Shaping an antibody against RfaH

A lone phenylalanine stood out among the arginines, lysines and glutamates of this site on RfaH, a transcriptional antiterminator from Polynucleobacter. The binder was an antibody Fv. Nothing here was measured: structures and binding effects alike were computational predictions.

Target sequence, possibly a single domain: MNWYVIHTKPRQEFRAQENLQNQGFEVYLPTISKEVIRSKSLEAKPEPLFARYLFIQLDQLHSNWFPIRSTRGVHQMLRFGMNTDPVKVPNELLELIKEQAKSFGQTTQKIFESNEQVMIQEGPMKGLSGSFQEIQQQANGEMRAMVLIDLLGKLQKIQVPVATLSKLH

Starting antibody: VH: EVQLVESGGGLVQPGRSLRLSCAASGFTFSSADMHWVRQVPGKGLEWVSGIEDNSPNTGYVKSVKGRFTISRDNAKNSLYLQMNSLRAEDTALYYCVKTYEDEDDDSGDDSWGQGTLVTVSS VL: DIQMTQSPSTLSASVGDRVTITCRASQSIYDYLAWYQQKPGKAPKFLIYKADTLVRGTPSRFSGSGDGTEFSLTISSLQPDDFATYYCLENLSLTGTFGQGTKVEIK

The two are predicted to dock like this:
């Protein structure tokens, strides 16, 4: 069993993965999590680590290679030249890629629910707790959270950078 | 201007065959994925069959698999649907649909023909 | 086989209303979800692809959201031209699956 490289059609990496897996192939698509604003909340969305590439494990003797190129989302199996064998991926390189993708996953973005209790970890409001309301994208692209804080017996709405918040538990 | 013109529809008895054609113009046909979508009058849409620009990759909805065959002729800019063993439930307006996949894409290039009516009745 | 459940089947609304239509997939389709608008006697019109990206020419009052199995189409301020039937389509597979449709009617 060796690992090979699939070149996908543009923005069809997950489509190629799904359709190859439905045929019984073992595939690996490295991804990272990207934060997006959805209904005024921050949600995680997977994106390919390498645009247009994923990996497939094949046995030279027993795997049926013919349906791979015709699979929805697949452009071709990567080769160095027209009449050469498919590019093999060294196991060491694949493990490095898995570690890098895992490292990005370990920096997973915090996802907060509406009215969830949060604590401010940085800045002039450090140590205060409140309820998360929503996320807003600033004109400069920065993500800010609207948090309701009990300040001297009054509820106040404040904006803080999302990165300064942690879940209260 | 993208144009998709369907033909070959008509009235046919159950168990018979029809061949639909779609003449395409105004785009690079060989670079586009092509599809057939049908709609029973007054009802919803159903995706029938698709063929990618790199045939022989084809797909069919379960109800027509084994009876219908999608094909394309890139030299003639034409898409076809061979419909065998027709049934009353195949009665519908059949649309030819273009979708477009390229590296920079914006798949905002989806185009639909006006449709050709197939009526399967005794 | 992927099944698409669209709701509501019919929606009555007035001009200026905010309208939301939902679509649920029986399994993850990632973001391979499109939205179409169809008026009687016309071919469907492509509005949104990849769940949230407006097709060129789609009015900015339309927006899409969702990932995985839950998706929505929102019209922020309904206009007279928006009374139509709306369909979601999963196109993860080569043979896609349409939702049943949502008819948006004048109240």
């Amino acid at each position: 069993m060796n690992w090979y490289v699939i070149h996908t059609k543009p923005r069809q990496e997950f489509r190629a993965q799904e359709n190859l897996q439905n045929q019984g192939f073992e595939v690996y698509l490295p991804t990272i999590s990207k934060e997006v604003i959805r209904s005024k909340s921050l949600e995680a969305k997977p994106e390919p680590l390498f645009a247009r590439y994923l990996f497939i494990q094949l046995d030279q003797l027993h795997s049926n290679w013919f349906p791979i190129r015709s699979t929805r989302g697949v452009h071709q199996m990567l080769r160095f030249g027209m009449n050469t064998d498919p590019v093999k991926v060294p196991n060491e390189l694949l493990e490095l890629i898995k570690e890098q993708a895992k490292s990005f996953g370990q920096t997973t973005q915090k996802i907060f629910e509406s009215n969830e209790q949060v604590m401010i970890q940085e800045g002039p409001m450090k140590g205060l707790s409140g309820s998360f309301q929503e996320i807003q994208q600033q004109a400069n692209g920065e993500m800010r959270a609207m948090v309701l804080i009990d300040l001297l017996g009054k509820l106040q709405k404040i904006q803080v950078p999302v990165a300064t918040l942690s879940k209260l538990h | 201007e993208v144009q998709l013109v369907e033909s070959g529809g008509g009235l046919v008895q159950p168990g018979r065959s029809l061949r639909l054609s779609c003449a395409a113009s105004g785009f690079t046909f060989s670079s586009a994925d092509m599809h057939w979508v049908r709609q029973v009058p007054g009802k919803g849409l159903e995706w029938v069959s698709g063929i990618e620009d790199n045939s022989p990759n084809t797909g069919y909805v379960k109800s027509v698999k084994g009876r219908f065959t999608i094909s394309r002729d890139n030299a003639k800019n034409s898409l076809y649907l061979q419909m065998n063993s027709l049934r009353a439930e195949d009665t519908a307006l059949y649309y030819c649909v273009k979708t477009y996949e390229d590296e920079d894409d914006d798949s905002g290039d989806d185009s639909w023909g006006q449709g050709t009516l197939v009526t399967v009745s005794s | 086989d992927i099944q698409m459940t669209q709701s509501p089947s019919t929606l009555s609304a007035s001009v200026g209303d905010r309208v939301t239509i939902t679509c649920r997939a029986s399994q993850s389709i990632y973001d391979y979800l499109a939205w179409y608008q169809q008026k009687p006697g016309k071919a469907p019109k492509f509005l949104i692809y990849k769940a949230d990206t407006l097709v060129r020419g789609t009015p900015s009052r339309f927006s899409g959201s969702g990932d995985g199995t839950e998706f929505s189409l929102t019209i922020s301020s309904l206009q007279p031209d928006d009374f139509a039937t709306y369909y979601c389509l999963e196109n993860l597979s080569l043979t896609g699956t349409f939702g049943q449709g949502t008819k948006v009617e004048i109240k």

Numbering runs sequentially along each chain. Antibody residues are marked heavy or light, and unmarked residues belong to the target.

The first design made light Y32L. Light Tyr32 had packed against Phe14 and Arg15 and hydrogen-bonded to the Arg11 backbone. With leucine there, predicted binding was far looser, and no reliable pose emerged. Leucine has neither a flat ring nor a hydroxyl, so it probably could not fill either role.

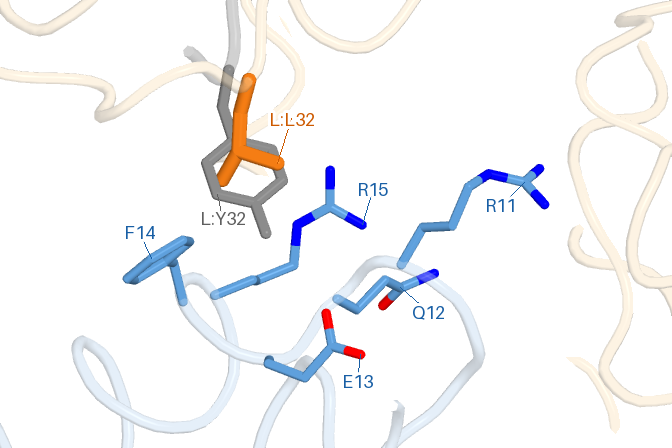
Light Y32L near Arg11, Phe14 and Arg15, with the old side chain gray, the new one orange and the target blue. Dashes in these pictures mark polar contacts in a single prediction; some don't hold up in repeat predictions, and the text doesn't count them.

Next came heavy D33P + heavy E101I + light Y32D. Besides the same tyrosine, this replaced heavy Asp33, which grazed Lys9 and Arg72, and heavy Glu101, which bonded to Gln12 and Arg15. In short, the prediction was much worse. The complex could not be placed confidently. Losing the tyrosine may have sufficed, though the mutations were not separated.

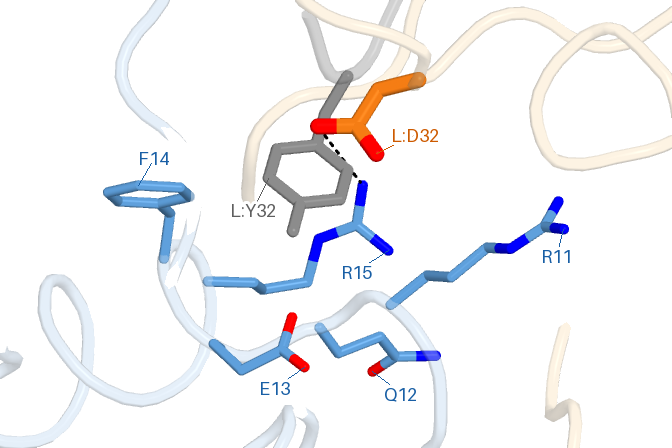
Light Y32D near Arg11, Phe14 and Arg15.

In heavy N57W + light D52Y + light G96N, heavy Asn57 had packed on and hydrogen-bonded to Ser70, light Asp52 had brushed Lys45, and light Gly96 had no steady partner. Predicted binding improved, making this the running best. Heavy Trp57 lay against Arg72, light Asn96 hydrogen-bonded to that arginine, and light Tyr52 to Lys45. Aromatic rings suit arginine's flat charged group, but the credit could not be divided.

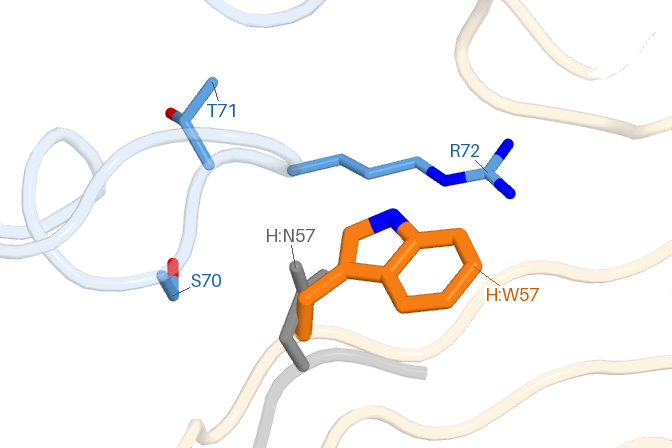
Heavy N57W near Ser70, Thr71 and Arg72.

Heavy D53L + heavy E103K + light Y52E replaced a salt bridge to Lys9, a faint touch on Arg11 and the hydrogen bond to Lys45, respectively. The substitutions were about neutral for predicted affinity. Light Glu52 paired with Arg38 and heavy Glu52 with Arg72, perhaps offsetting lost salt bridges to Lys9 and Arg15.

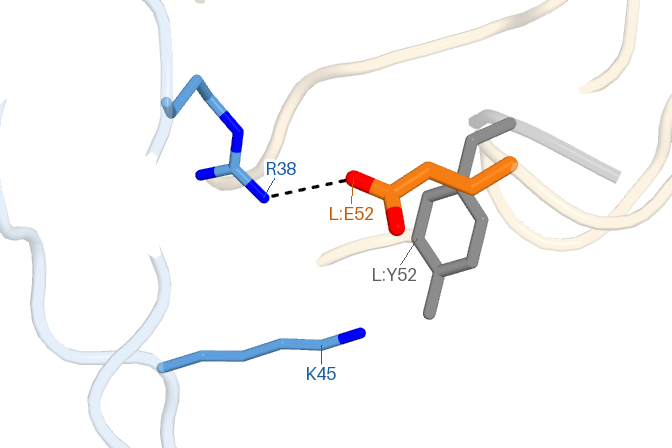
Light Y52E near Arg38 and Lys45.

In heavy W57D + heavy E103D + light L94S, the tryptophan had covered Arg72, the glutamate had skimmed Arg11, and the leucine's backbone had bonded to Asn19. The modelled result was looser binding. The backbone bond survived, but heavy Asp57 hardly reached Arg72, suggesting that an opposite charge was no substitute for the ring.

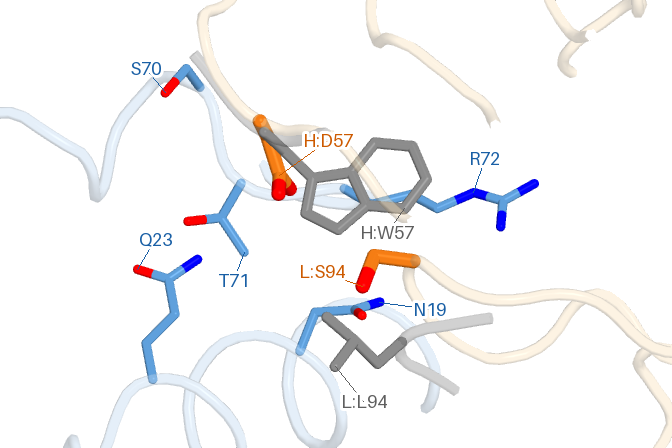
Heavy W57D + light L94S near Asn19, Ser70 and Arg72.

Light L94D then changed that leucine, with its backbone bond to Asn19, alone. In a word, the prediction was better, and this became the running best. The bond was unchanged, so contacts did not explain the gain. An acid may simply have suited the positively charged surroundings.

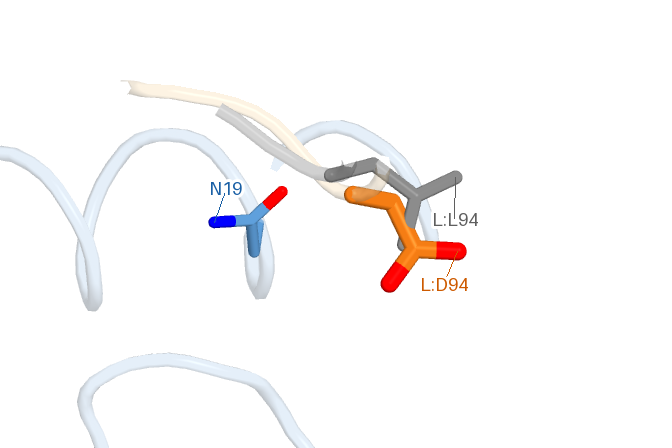
Light L94D near Asn19.

Heavy D106A + light Y32D + light Y52H changed an aspartate with no steady contact, the tyrosine on Phe14 and Arg15, and the tyrosine against Arg38 and Lys45. Computed binding deteriorated sharply, leaving no dependable pose. As before, suspicion fell on losing light Tyr32.

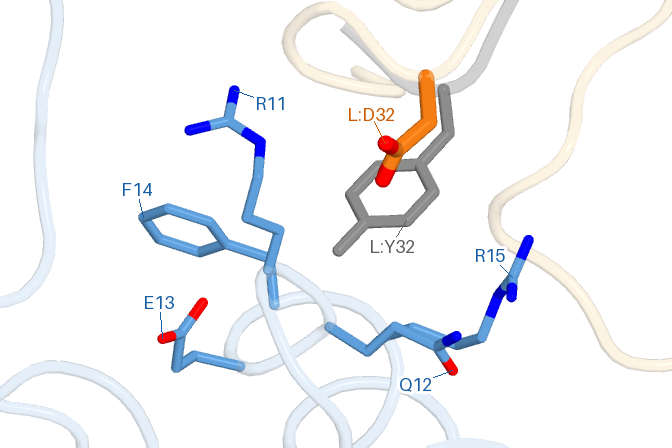
Light Y32D beside Arg11, Phe14 and Arg15.

Light T95P replaced a threonine at the fringe of Arg72. It left predicted affinity about the same and was not kept. The proline made no steady contact, so this position probably contributed little directly.

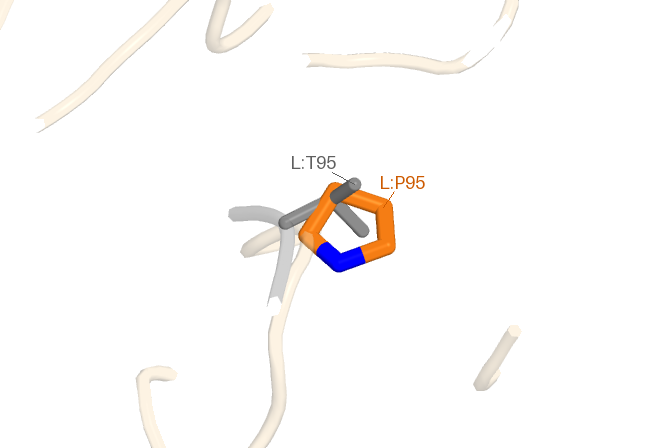
Light T95P, with no target residue close enough to draw.

Heavy W57F + heavy D106S + light D94Y altered the ring on Arg72, the noncontacting aspartate and the aspartate whose backbone held Asn19. Binding was expected to be far looser. Both new rings packed on Arg72, but light positions 92 and 94 lost their backbone bonds to Asn19. The bulky tyrosine may have displaced that loop, and two negative charges were also gone.

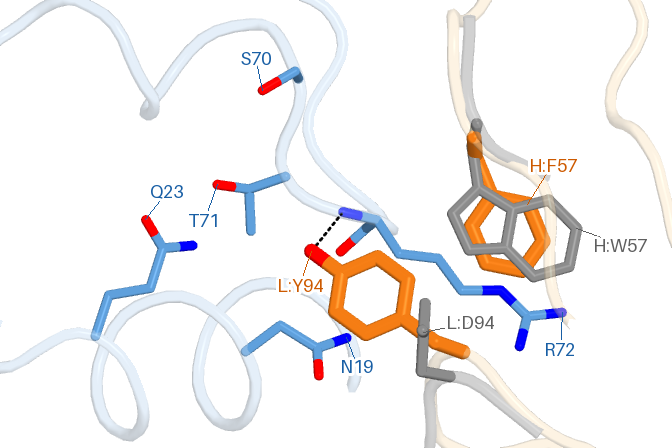
Light D94Y + heavy W57F near Asn19 and Arg72.

Heavy N54D changed an asparagine with no stable partner. The prediction could be summed up as neutral, and the mutation was left behind. The aspartate only grazed Lys9, apparently too distant for a useful salt bridge.

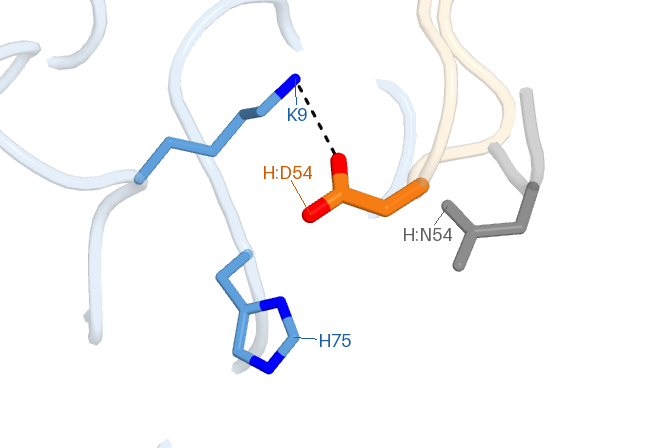
Heavy N54D near Lys9 and His75.

In light D31E + light Y52S + light L92F, the aspartate had paired with Lys45, the tyrosine had met Arg38 and Lys45, and the leucine had packed on Arg15 and Glu18. Modelled binding fell below the running best. Light Glu31 added a salt bridge to Arg38 and light Phe92 reached Phe14, but light Ser52 lost contact and light Tyr30 released Gln17. The longer side chains may have shifted their neighbours.

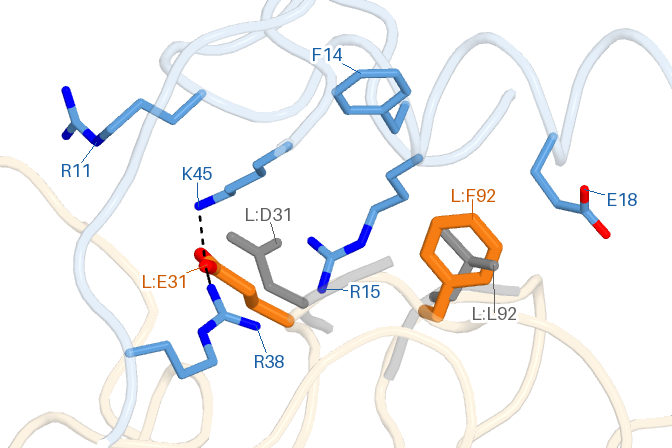
Light L92F + light D31E near Phe14, Arg15, Glu18, Arg38 and Lys45.

Heavy P56G removed a proline resting on Ser70. The substitution was roughly neutral for computed affinity. Glycine only brushed Arg69 and Ser70, while heavy Glu52 gained a bond to the Gly73 backbone, possibly in compensation.

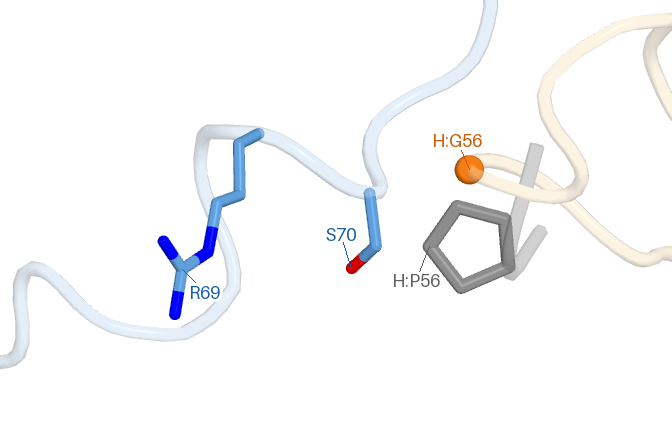
Heavy P56G near Arg69 and Ser70.

Heavy D106F + light L92P + light D94N changed the noncontacting aspartate and both residues whose backbones bonded to Asn19. The prediction was much looser binding, without a trustworthy pose. Proline restricts the backbone and lacks an amide hydrogen, so it may have distorted the loop, though it was never tried alone.

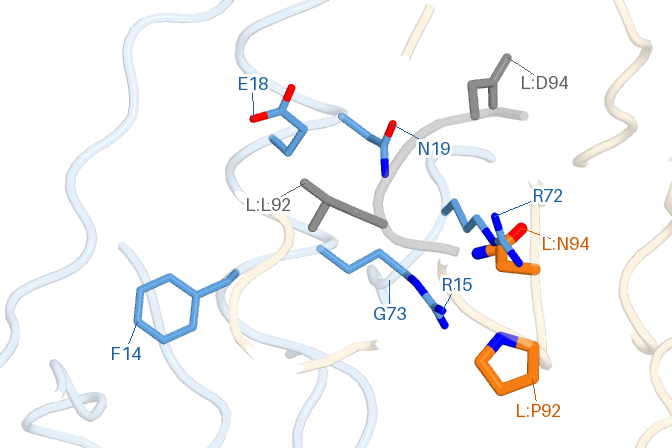
Light L92P + light D94N near Arg15, Glu18, Asn19 and Arg72.

Heavy D106Y + light Q27R + light Y52Q replaced that aspartate again, a glutamine bonded to Glu18, and the tyrosine on Arg38 and Lys45. The predicted verdict was neutral. Light Arg27 formed a salt bridge with Glu18, perhaps balancing light Gln52, which scarcely touched Arg38. This also suggested that losing heavy Asp106 had not itself caused the earlier large drops.

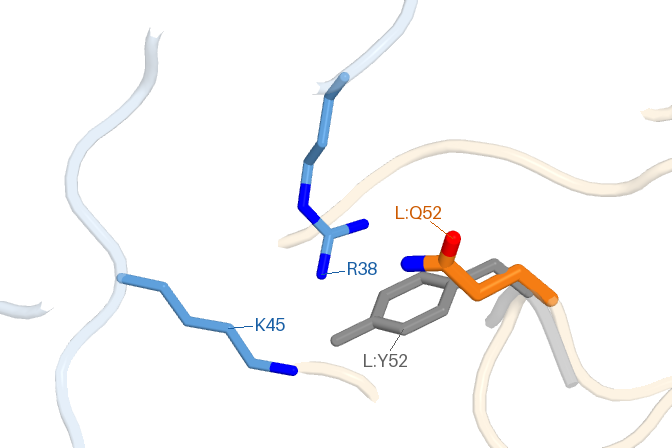
Light Y52Q near Arg38 and Lys45.

In heavy E52D + heavy D102N + light S93L, the glutamate had paired with Lys9, the aspartate had no steady contact, and the serine's backbone had bonded to Arg72. Predicted binding improved, giving a new running best. Both interactions persisted, heavy Asn102 grazed Lys9, and light Tyr30 now packed on and bonded to Glu18. The benefit may have been indirect, and no single mutation could claim it.

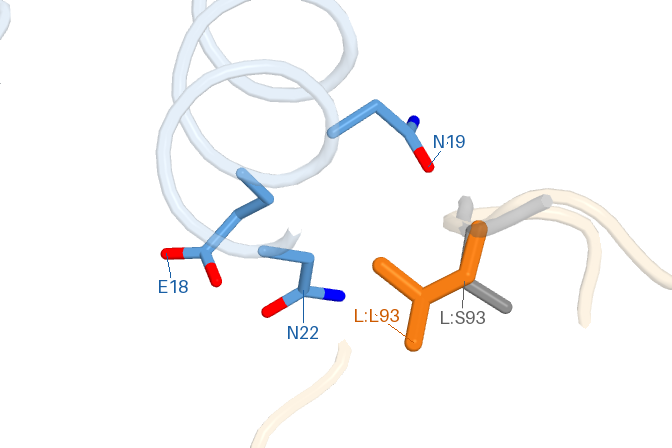
Light S93L near Glu18, Asn19 and Asn22.

Heavy S55L + heavy E101N + light L93Q changed a serine skirting Arg69, a glutamate salt-bridged to Arg15 and Arg72, and the leucine whose backbone held Arg72. These substitutions reduced predicted affinity. Heavy Leu55 packed on Arg69 and light Gln93 bonded to Glu18, but heavy Asn101 lost contact and light Tyr30 left Glu18. Losing the double salt bridge was a plausible cause.

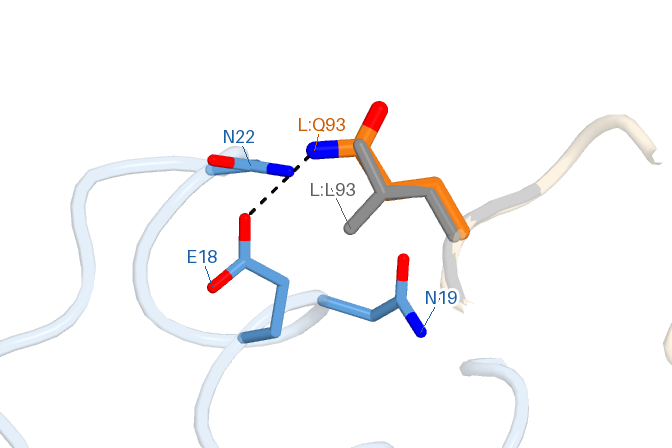
Light L93Q near Glu18, Asn19 and Asn22.

Heavy D105N neutralized an aspartate at the edge of Arg11. Modelled binding stayed steady, so it was not kept. Asparagine touched Arg11 just as lightly, suggesting this peripheral charge mattered little.

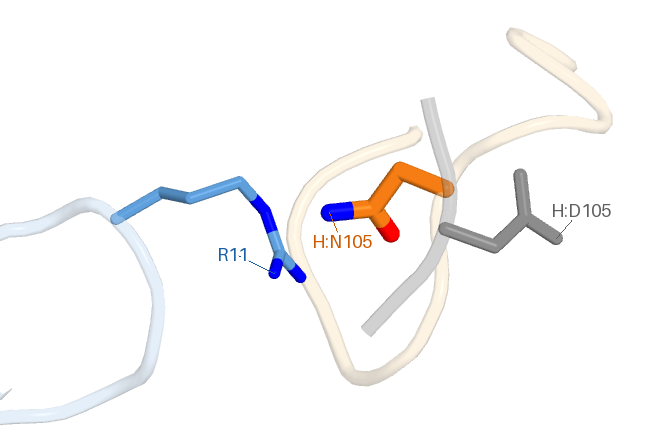
Heavy D105N near Arg11.

The best design overall carried heavy E52D + N57W + D102N and light D52Y + S93L + L94D + G96N. It was predicted to bind far better than the start, with a confidently modelled interface.

Final antibody: VH: EVQLVESGGGLVQPGRSLRLSCAASGFTFSSADMHWVRQVPGKGLEWVSGIDDNSPWTGYVKSVKGRFTISRDNAKNSLYLQMNSLRAEDTALYYCVKTYENEDDDSGDDSWGQGTLVTVSS VL: DIQMTQSPSTLSASVGDRVTITCRASQSIYDYLAWYQQKPGKAPKFLIYKAYTLVRGTPSRFSGSGDGTEFSLTISSLQPDDFATYYCLENLLDTNTFGQGTKVEIK

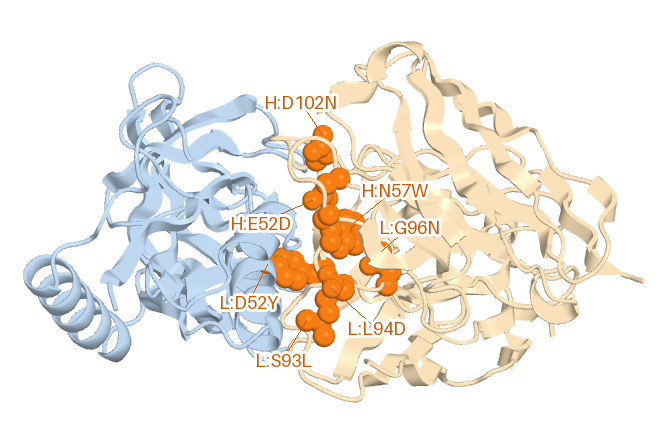
The final complex, target pale blue and antibody pale orange, with mutated side chains as orange spheres.

The predictions favored aromatic packing combined with well-placed acids. The clearest case was light Tyr32, against Arg15 and the Arg11 backbone, with light Tyr30 nearby on Phe14 and Glu18. Around Arg72, the favored design held a tryptophan at heavy 57 and a hydrogen-bonding asparagine at light 96. Its acids met basic partners: heavy Glu101 with Arg15 and Arg72, heavy Asp52 and Asp53 with Lys9, heavy Asp104 with Arg11, and light Asp31 with Lys45. Light positions 91 to 94 supplied backbone bonds to Arg15, Asn19 and Arg72, with aspartate preferred over leucine at 94.

Above all, the predictions argued against replacing light Tyr32. Less firmly, because these mutations came in groups, they disfavored proline at light 92, tyrosine at light 94, aspartate at heavy 57 and an uncharged heavy 101. Changing charge at the rim, where side chains hardly reached the target, made little predicted difference.